# An antibody Fv against bacterial coproporphyrinogen oxidase

The target is a bacterial coproporphyrinogen oxidase, possibly a single domain of it: MNPDLVRNYLTSLQDRLCATFEEVDGKAKFITDEWKRAEGGGGRTRVIAGGSVIEKGGVAFSDVRGHALPPSATIARPELAGKGFRAMGVSVVQHPLNPYCPTSHMNVRFFCTDGTLIRFVVRRRLRPDAILRLR

The starting Fv, with heavy (HC) and light (LC) chains each numbered sequentially: VH: EVQLVESGGGLVQPGGSLRLSCAASGFTKTNYILSWVRQAPGKGLEWVSVIAEDEEAFYADSVKGRFTISRHNSKNTLYLQMNSLRAEDTAVYYCARIGPFDGVWGQGTTVTVSS VL: DIVMTQSPSFLSASVGDRVTITCRASQGIDDFLAWYQQKPGKAPKLLIYAADLLDSGVPSRFSGSGSGTEFTLTISSLQPEDFATYYCQQNYDFLRITFGQGTKLEIK

A model of the two together, with the target as the first chain:
């Protein structure tokens, strides 16, 4: 598994999600907040508000590093003790303007060390009738 | 390193106004998400507001319509304008950058609303 | 709002004890949970992010676990400098973060 390919996939996913949300809304545009983390890595958070369909929303990409794996990761894999980690992901929150539409969430997360995947998670709580197309 | 320094706290009467400032340094970009979080004496932490850009801000229900968060375009400064202050607004106010992988806080500035 | 509930609200323990603090979310928040330590008169300090990842410089006696709605913070061997109040915080809704009510830890 190549973490840089995962990063490229996740930043592309963020771009596609933002484009889809803007198309569905038809009015508001995302603004971008790029940030860096002192321990290494950073992220790119995009926020939209005041739309015709979307009251407020965000699509956040993160790519962060740490110097020590948690004990839960090294108990089952003792050869990883003392290794650093890389955590990447895309997180979505969408508050629709329609009060009868619940908040939507999506999360994709990769957690790895030295290119070894430790954890991959996909969670979705998107409404089907308010669908944002992934792709 | 990212540093956040709050100022502008003080004593004010109920119904009064006060403006807090947060000086931010060490960011590589001028467009960053910052929050105000407050803590009443002996109580827990309460999120107050967040701003991504000058025009896009979100507020806790307890302060909506009374507080306005803003950012000065030419400076790394975040403001919290507090109007119609009440006794329950008495707290230490922190400026913070809080994300899934980060939590950077200033030292706080104290606001006391008392007759 | 996503309500975060901590237990216990306060805890008294001795140096060397193992202590556990629990945080429950009112809905699933995946692993978007942070733990903060706050000492009297100081700003909160990040201990753990993403439920189980230690922030830089945090002693290894601190650990976090959990996902979904149930989370724990554990101090494996309590030290005198661990006297503080501990808060959990969700950033699953990163436009509307919320905190637990806090757990005050006193050292006997």
């Amino acid at each position: 598994m190549n973490p840089d390919l995962v990063r490229n996939y996740l930043t592309s996913l963020q771009d596609r999600l933002c484009a889809t949300f803007e198309e569905v809304d038809g009015k508001a545009k995302f603004i971008t907040d790029e940030w860096k983390r002192a321990e290494g890595g950073g992220g790119r958070t995009r926020v939209i508000a005041g739309g015709s369909v979307i009251e407020k929303g965000g699509v956040a990409f993160s790519d962060v590093r740490g110097h020590a794996l948690p004990p839960s990761a090294t108990i089952a894999r003792p050869e990883l003790a003392g290794k650093g980690f890389r955590a990447m992901g895309v997180s979505v929150v969408q508050h629709p303007l329609n009060p009868y539409c619940p908040t939507s969430h999506m999360n994709v997360r990769f957690f790895c060390t030295d290119g070894t995947l430790i954890r991959f998670v996909v969670r979705r709580r998107l409404r089907p009738d308010a669908i944002l197309r992934l792709r | 390193e990212v540093q956040l320094v709050e100022s502008g706290g003080g004593l004010v009467q109920p119904g009064g106004s006060l403006r807090l400032s947060c000086a931010a340094s060490g960011f590589t970009k001028t467009n960053y998400i910052l929050s105000w979080v407050r803590q009443a004496p002996g109580k827990g932490l309460e999120w107050v507001s967040v701003i991504a850009e000058d025009e896009e801000a979100f507020y806790a229900d307890s302060v909506k319509g009374r507080f306005t968060i803003s950012r000065h375009n030419s400076k790394n400064t975040l403001y919290l304008q507090m109007n119609s202050l009440r006794a329950e607004d008495t707290a230490v106010y922190y400026c913070a950058r809080i994300g899934p992988f980060d939590g950077v806080w200033g030292q706080g500035t104290t606001v006391t609303v008392s007759s | 709002d996503i309500v975060m509930t901590q237990s216990p609200s306060f805890l008294s323990a001795s140096v060397g004890d193992r202590v556990t603090i629990t945080c429950r979310a009112s809905q699933g928040i995946d692993d978007f949970l942070a733990w903060y330590q706050q000492k009297p008169g100081k700003a909160p300090k990040l201990l753990i992010y993403a439920a189980d990842l230690l922030d830089s410089g945090v002693p290894s006696r601190f650990s976090g676990s959990g996902s979904g709605t149930e989370f724990t913070l554990t101090i494996s061997s309590l030290q005198p400098e661990d006297f503080a109040t501990y808060y959990c915080q969700q950033n699953y809704d990163f436009l509307r973060i919320t905190f637990g009510q806090g757990t005050k830890l006193e050292i006997k």

All structures and binding outcomes here are computed, and none has been checked by experiment.

## CDR-H3 and CDR-L3 on the target's sheet

The first step is HC P100→N, replacing a CDR-H3 proline that has no lasting contact with the target. Predicted binding is improved, and the substitution enters the parent sequence. The asparagine only grazes target S91, so the gain may come from a change in the loop's backbone freedom.

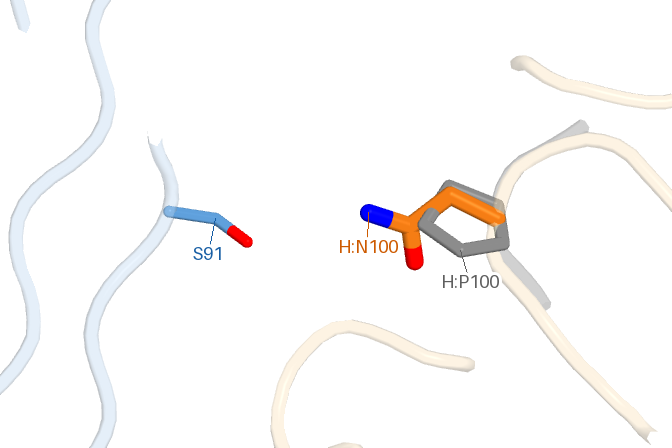
HC P100→N beside target S91, with the old side chain gray, the new one orange and target residues blue. In every panel, a dashed line is a polar contact in that particular model; only those that persist from model to model count as bonds in the text.

Next come HC F101→D and LC F94→L. HC F101 rests against target S62 and V64, its backbone hydrogen-bonded to R37, while LC F94 covers target G58, V59, A60, S91 and V93. Computed binding goes down sharply, and the pair is dropped. No reliable pose emerges. Both rings probably matter, but this step cannot separate them.

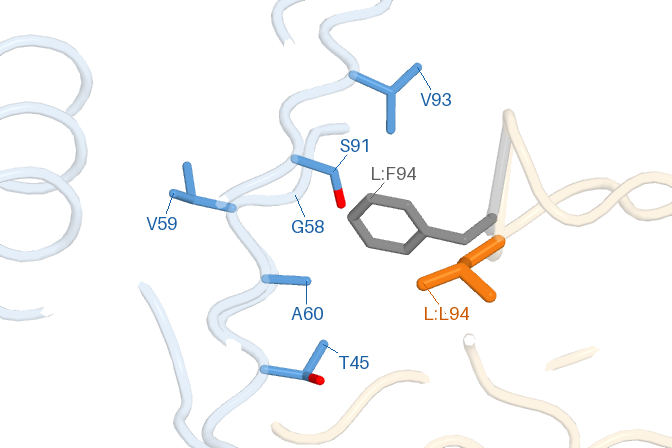
LC F94→L laid onto the earlier pose, with target G58, V59, A60, S91 and V93.

## The heavy chain around target I31 and D33

HC I33→F and HC E53→D alter residues that lie against target D33 and I31, respectively. Predicted binding is essentially unchanged, so the parent sequence stands. The phenylalanine also reaches target T45 and V47, and the aspartate stays on I31. Lost contacts, from HC E56 to target A49 and LC Y92 to target R125, may offset the added surface.

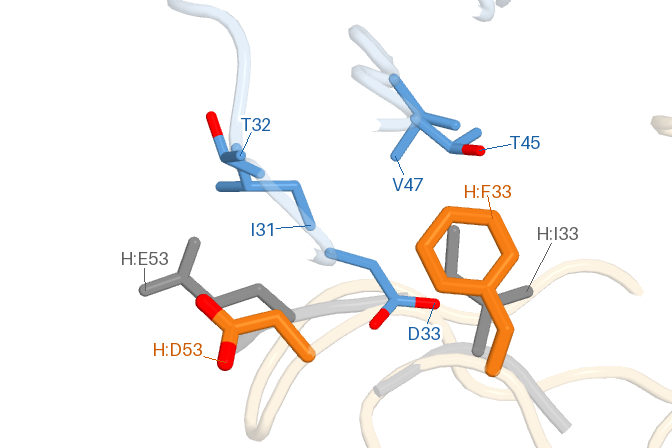
HC I33→F and HC E53→D among target I31, D33, T45 and V47.

The following step combines HC E56→R with LC Y92→A. The glutamate touches target A49, and the tyrosine leans on target H105 and hydrogen-bonds to R125. Predicted binding is greatly reduced, and neither is kept. The arginine lies on target I31, the alanine has no lasting partner, and the salt bridge from LC D30 to target R125 disappears. Uncovering H105 could be costly, as could a positive charge near target K29 and K56.

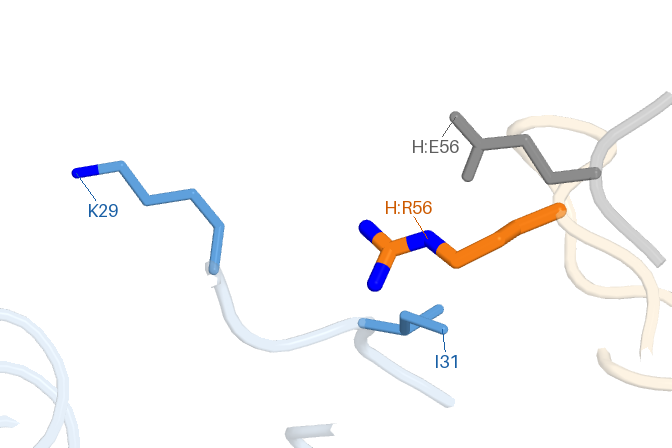
HC E56→R near target K29 and I31, with the old binder laid onto the new pose.

## The nonpolar patches

LC F94→R changes only the ring over target G58–A60, S91 and V93. Computed binding goes down steeply, and the parent sequence keeps its phenylalanine. The model finds no convincing pose, probably because these small, uncharged residues offer nothing to compensate a buried charge.

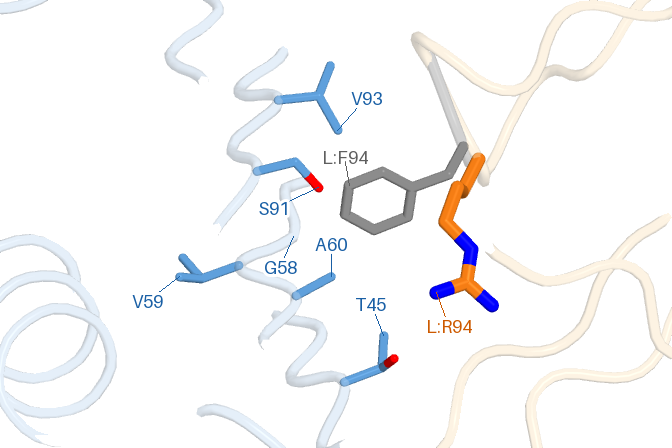
LC F94→R laid onto the earlier pose, over target G58–A60, S91 and V93.

HC I33→V is then paired with LC L53→N. The isoleucine contacts target D33, and the leucine nestles among target P70, F85 and F111. The pair is discarded, with predicted binding heavily reduced. The complex has no dependable pose. A polar amide in that hydrophobic cluster is the more obvious suspect, although the shorter valine may contribute.

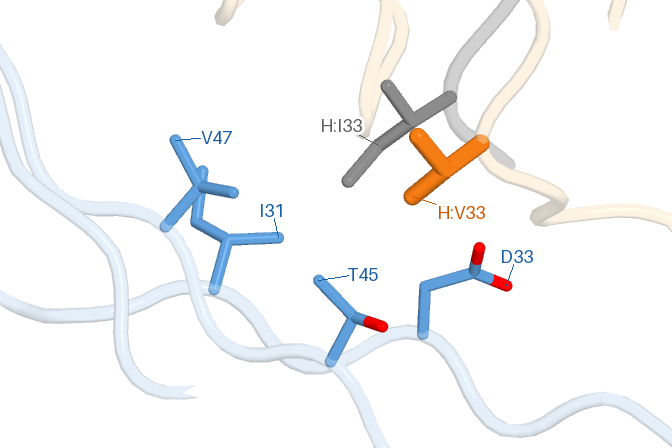
HC I33→V near target I31, D33, T45 and V47.

HC F101→D now appears alone, removing the ring from target S62 and V64. Computed binding goes down a long way, and the substitution is set aside. Again no pose is trustworthy. Despite the nearby target R37 and R109, this site seems to need nonpolar bulk more than a countercharge. This substitution alone could explain the second step, leaving the effect of LC F94→L unknown.

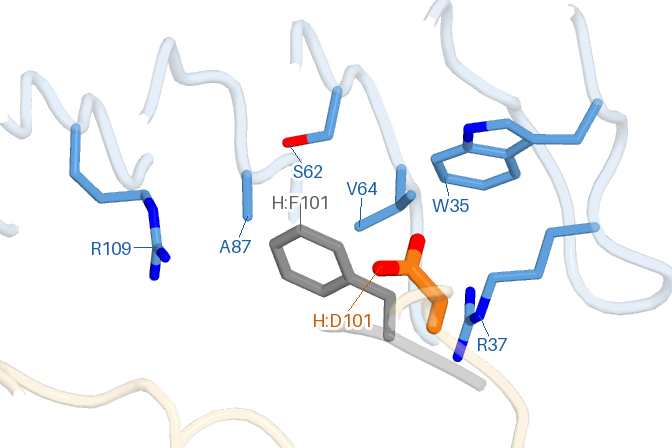
HC F101→D laid onto the earlier pose, among target W35, R37, S62, V64 and R109.

HC E56→L comes with HC G99→N. The glutamate sits against target A49, while the glycine has no regular partner. Computed binding goes up, and both join the parent sequence. The leucine spreads across target I31, V47 and A49, and the asparagine takes over from HC R97 against target W35. Leucine plausibly suits this aliphatic patch better than either charged residue tried, though its share of the gain is not isolated.

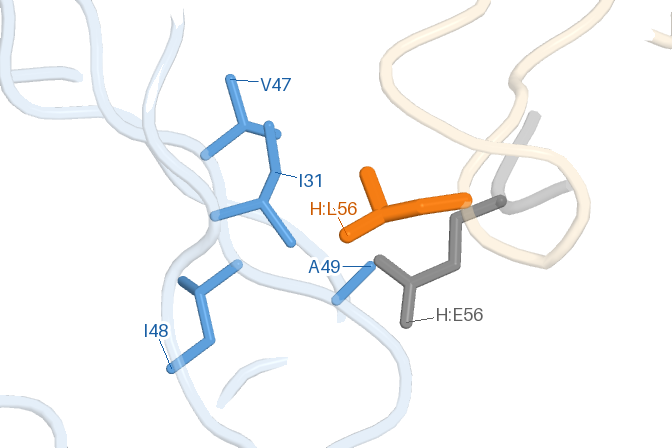
HC E56→L against target I31, V47 and A49.

Back in CDR-H3, the substitutions are HC N100→Y and HC F101→Y. The asparagine skims target S91, and the phenylalanine contacts target S62, V64 and R109, with its backbone bonded to R37. Predicted binding is reduced, so neither carries forward. Both tyrosines hydrogen-bond to target R109, and HC Y101 also to S62. However, the R37 bond goes, HC N99 leaves target W35 and LC F94 loses target V59, suggesting that the added bulk unsettles neighboring contacts.

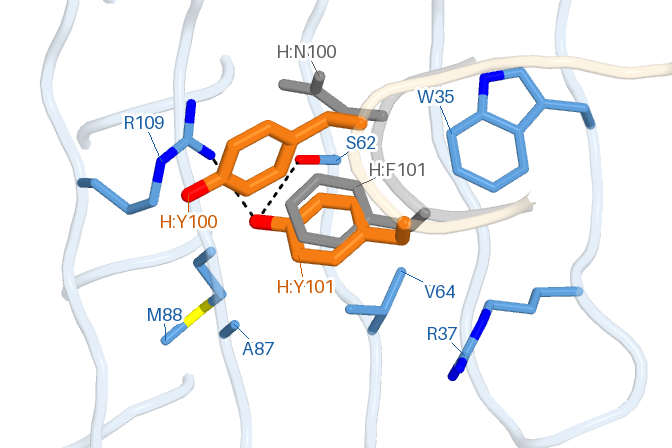
HC N100→Y and HC F101→Y near target W35, R37, S62, V64 and R109.

LC L54→K and LC F94→E replace a leucine with no sustained target contact and the ring on target G58–A60 and V93. Computed binding goes down drastically, leaving the parent sequence as it is. The lysine engages nothing, and the glutamate only brushes target A60. Together with the arginine result, this suggests that the patch disfavors either charge, although an indirect effect of the lysine remains possible.

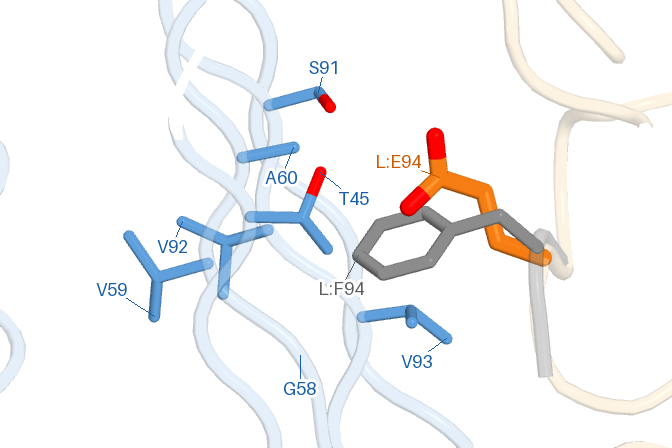
LC F94→E beside target G58–A60 and S91–V93.

## The CDR1 loops and the polar rim

HC Y32→K is combined with LC F32→N. The tyrosine makes only glancing contact with target D33, and the phenylalanine lies on target S91 and N107. Predicted binding is improved, and both are adopted. The lysine lies along target D33 and hydrogen-bonds to the T32 backbone, while its own backbone bonds to D33. The asparagine hydrogen-bonds to target N107 and R109. Elsewhere, the light chain gains contacts with target V64, P71 and R109, while HC F101 loses its bond to target R37. Polar side chains seem to suit these polar surroundings, but either substitution could be responsible.

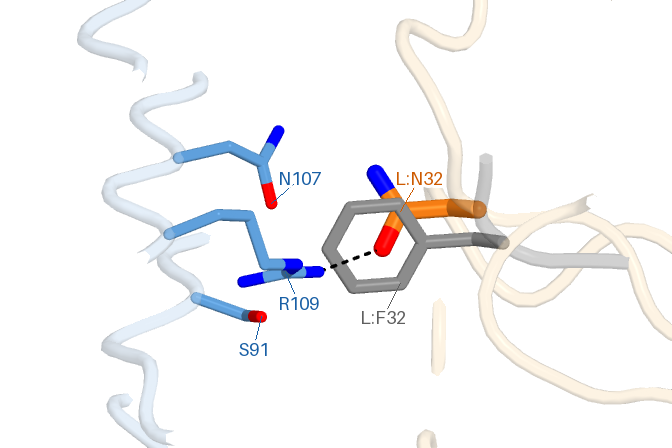
LC F32→N with target S91, N107 and R109.

HC T30→P replaces a threonine resting on target E34. With predicted binding about level, it is not retained. The proline loses that contact, while HC D102 gains one with target R37, so the threonine's contact looks dispensable.

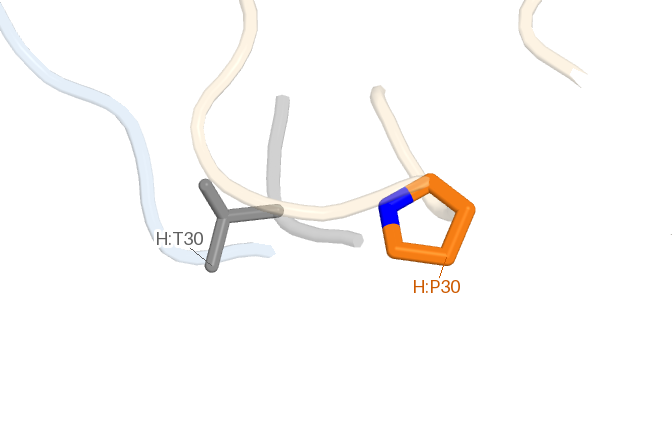
HC T30→P with the old binder laid onto the new pose, and no target residue near enough to draw.

The next step makes LC N32→S and LC D55→E. The asparagine bonds to target N107 and R109, and the aspartate forms a salt bridge with target R37, close to the like-charged E39. Computed binding holds steady, as does the parent sequence. The serine hardly reaches its partners, and the glutamate reproduces both charge interactions. Hydrogen bonds from HC N100 to target S91 and HC F101 to target R37 may compensate, even as HC K32 loses its bond to target T32.

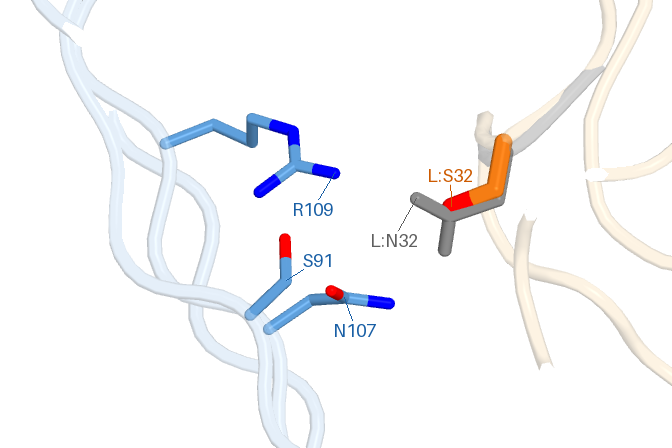
LC N32→S beside target S91, N107 and R109.

HC N31→H accompanies LC S56→E. The asparagine makes backbone hydrogen bonds with target D33 and E34 and touches W35, while the serine lies against target E39. Predicted binding is little changed, and neither is taken up. The histidine keeps only faint contact with D33 and E34, whereas the glutamate stays by E39 and adds hydrogen bonds to target H67. Gain and loss may cancel.

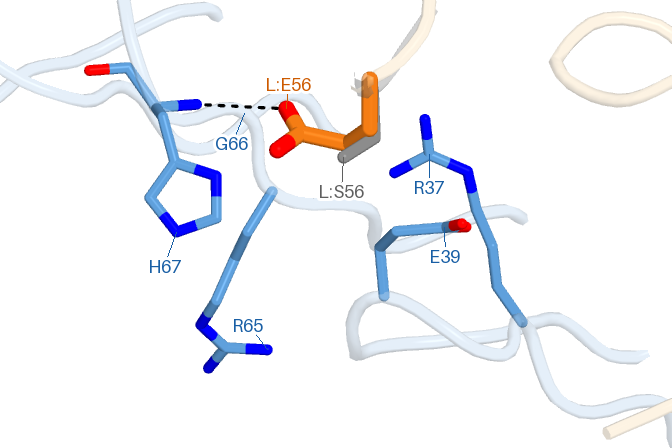
LC S56→E near target R37, E39 and H67.

HC N31→G and LC Y92→L change that same asparagine and the tyrosine that lies on target H105 and bonds to H105 and R125. Computed binding stays about the same, and the parent sequence is retained. The glycine only skirts target D33–W35, and the leucine covers H105 without the hydrogen bonds. Set beside the earlier alanine, this hints that bulk matters more than the hydroxyl, though neither variant was tested alone.

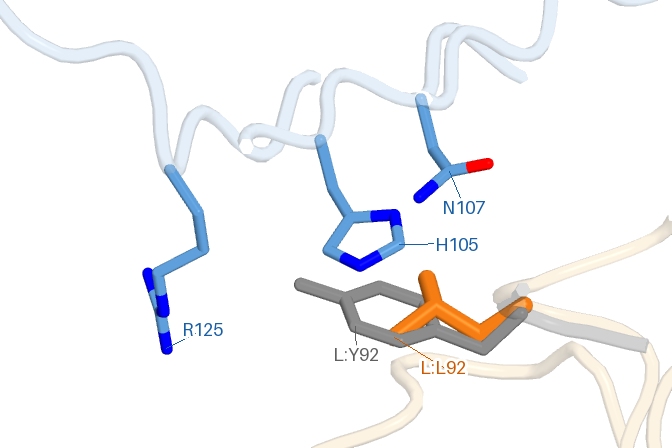
LC Y92→L with target H105, N107 and R125.

## The whole interface

The best design comes from the eleventh step and carries HC Y32→K, E56→L, G99→N and P100→N, plus LC F32→N. Its interface is modelled confidently, and predicted binding is greatly improved over the start.

Its sequence is: VH: EVQLVESGGGLVQPGGSLRLSCAASGFTKTNKILSWVRQAPGKGLEWVSVIAEDELAFYADSVKGRFTISRHNSKNTLYLQMNSLRAEDTAVYYCARINNFDGVWGQGTTVTVSS VL: DIVMTQSPSFLSASVGDRVTITCRASQGIDDNLAWYQQKPGKAPKLLIYAADLLDSGVPSRFSGSGSGTEFTLTISSLQPEDFATYYCQQNYDFLRITFGQGTKLEIK

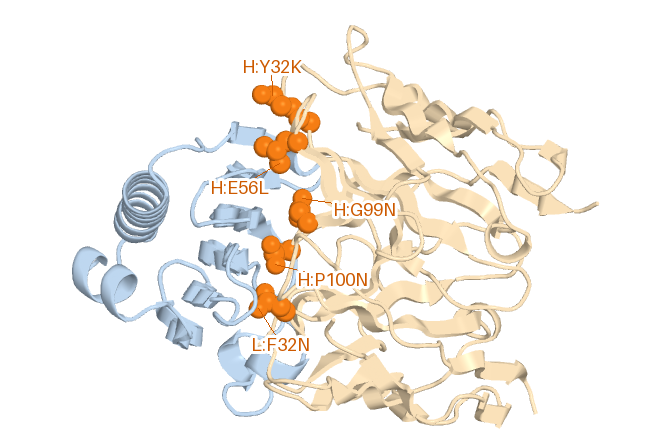
The final complex, with the target pale blue, the binder pale orange and the side chains that differ from the start as orange spheres.

The predictions favor phenylalanine at LC 94, over target G58–A60 and V93, and at HC 101, against target S62 and V64. With less certainty, they favor leucine at LC 53, among target P70, F85 and F111, leucine at HC 56, on target I31 and A49, and a bulky residue at LC 92, on target H105.

Around these, the preferred design is polar, with asparagines at HC 99 and 100, lysine at HC 32 along target D33, and a small polar residue at LC 32 near target N107 and R109. LC D30, D31, D52 and D55 pair with target arginines, though removing those charges is untested. HC 30 and 31 and LC 56 appear tolerant. The predictions argue against charge at LC 94, aspartate at HC 101, and paired tyrosines at HC 100 and 101, even when they add hydrogen bonds.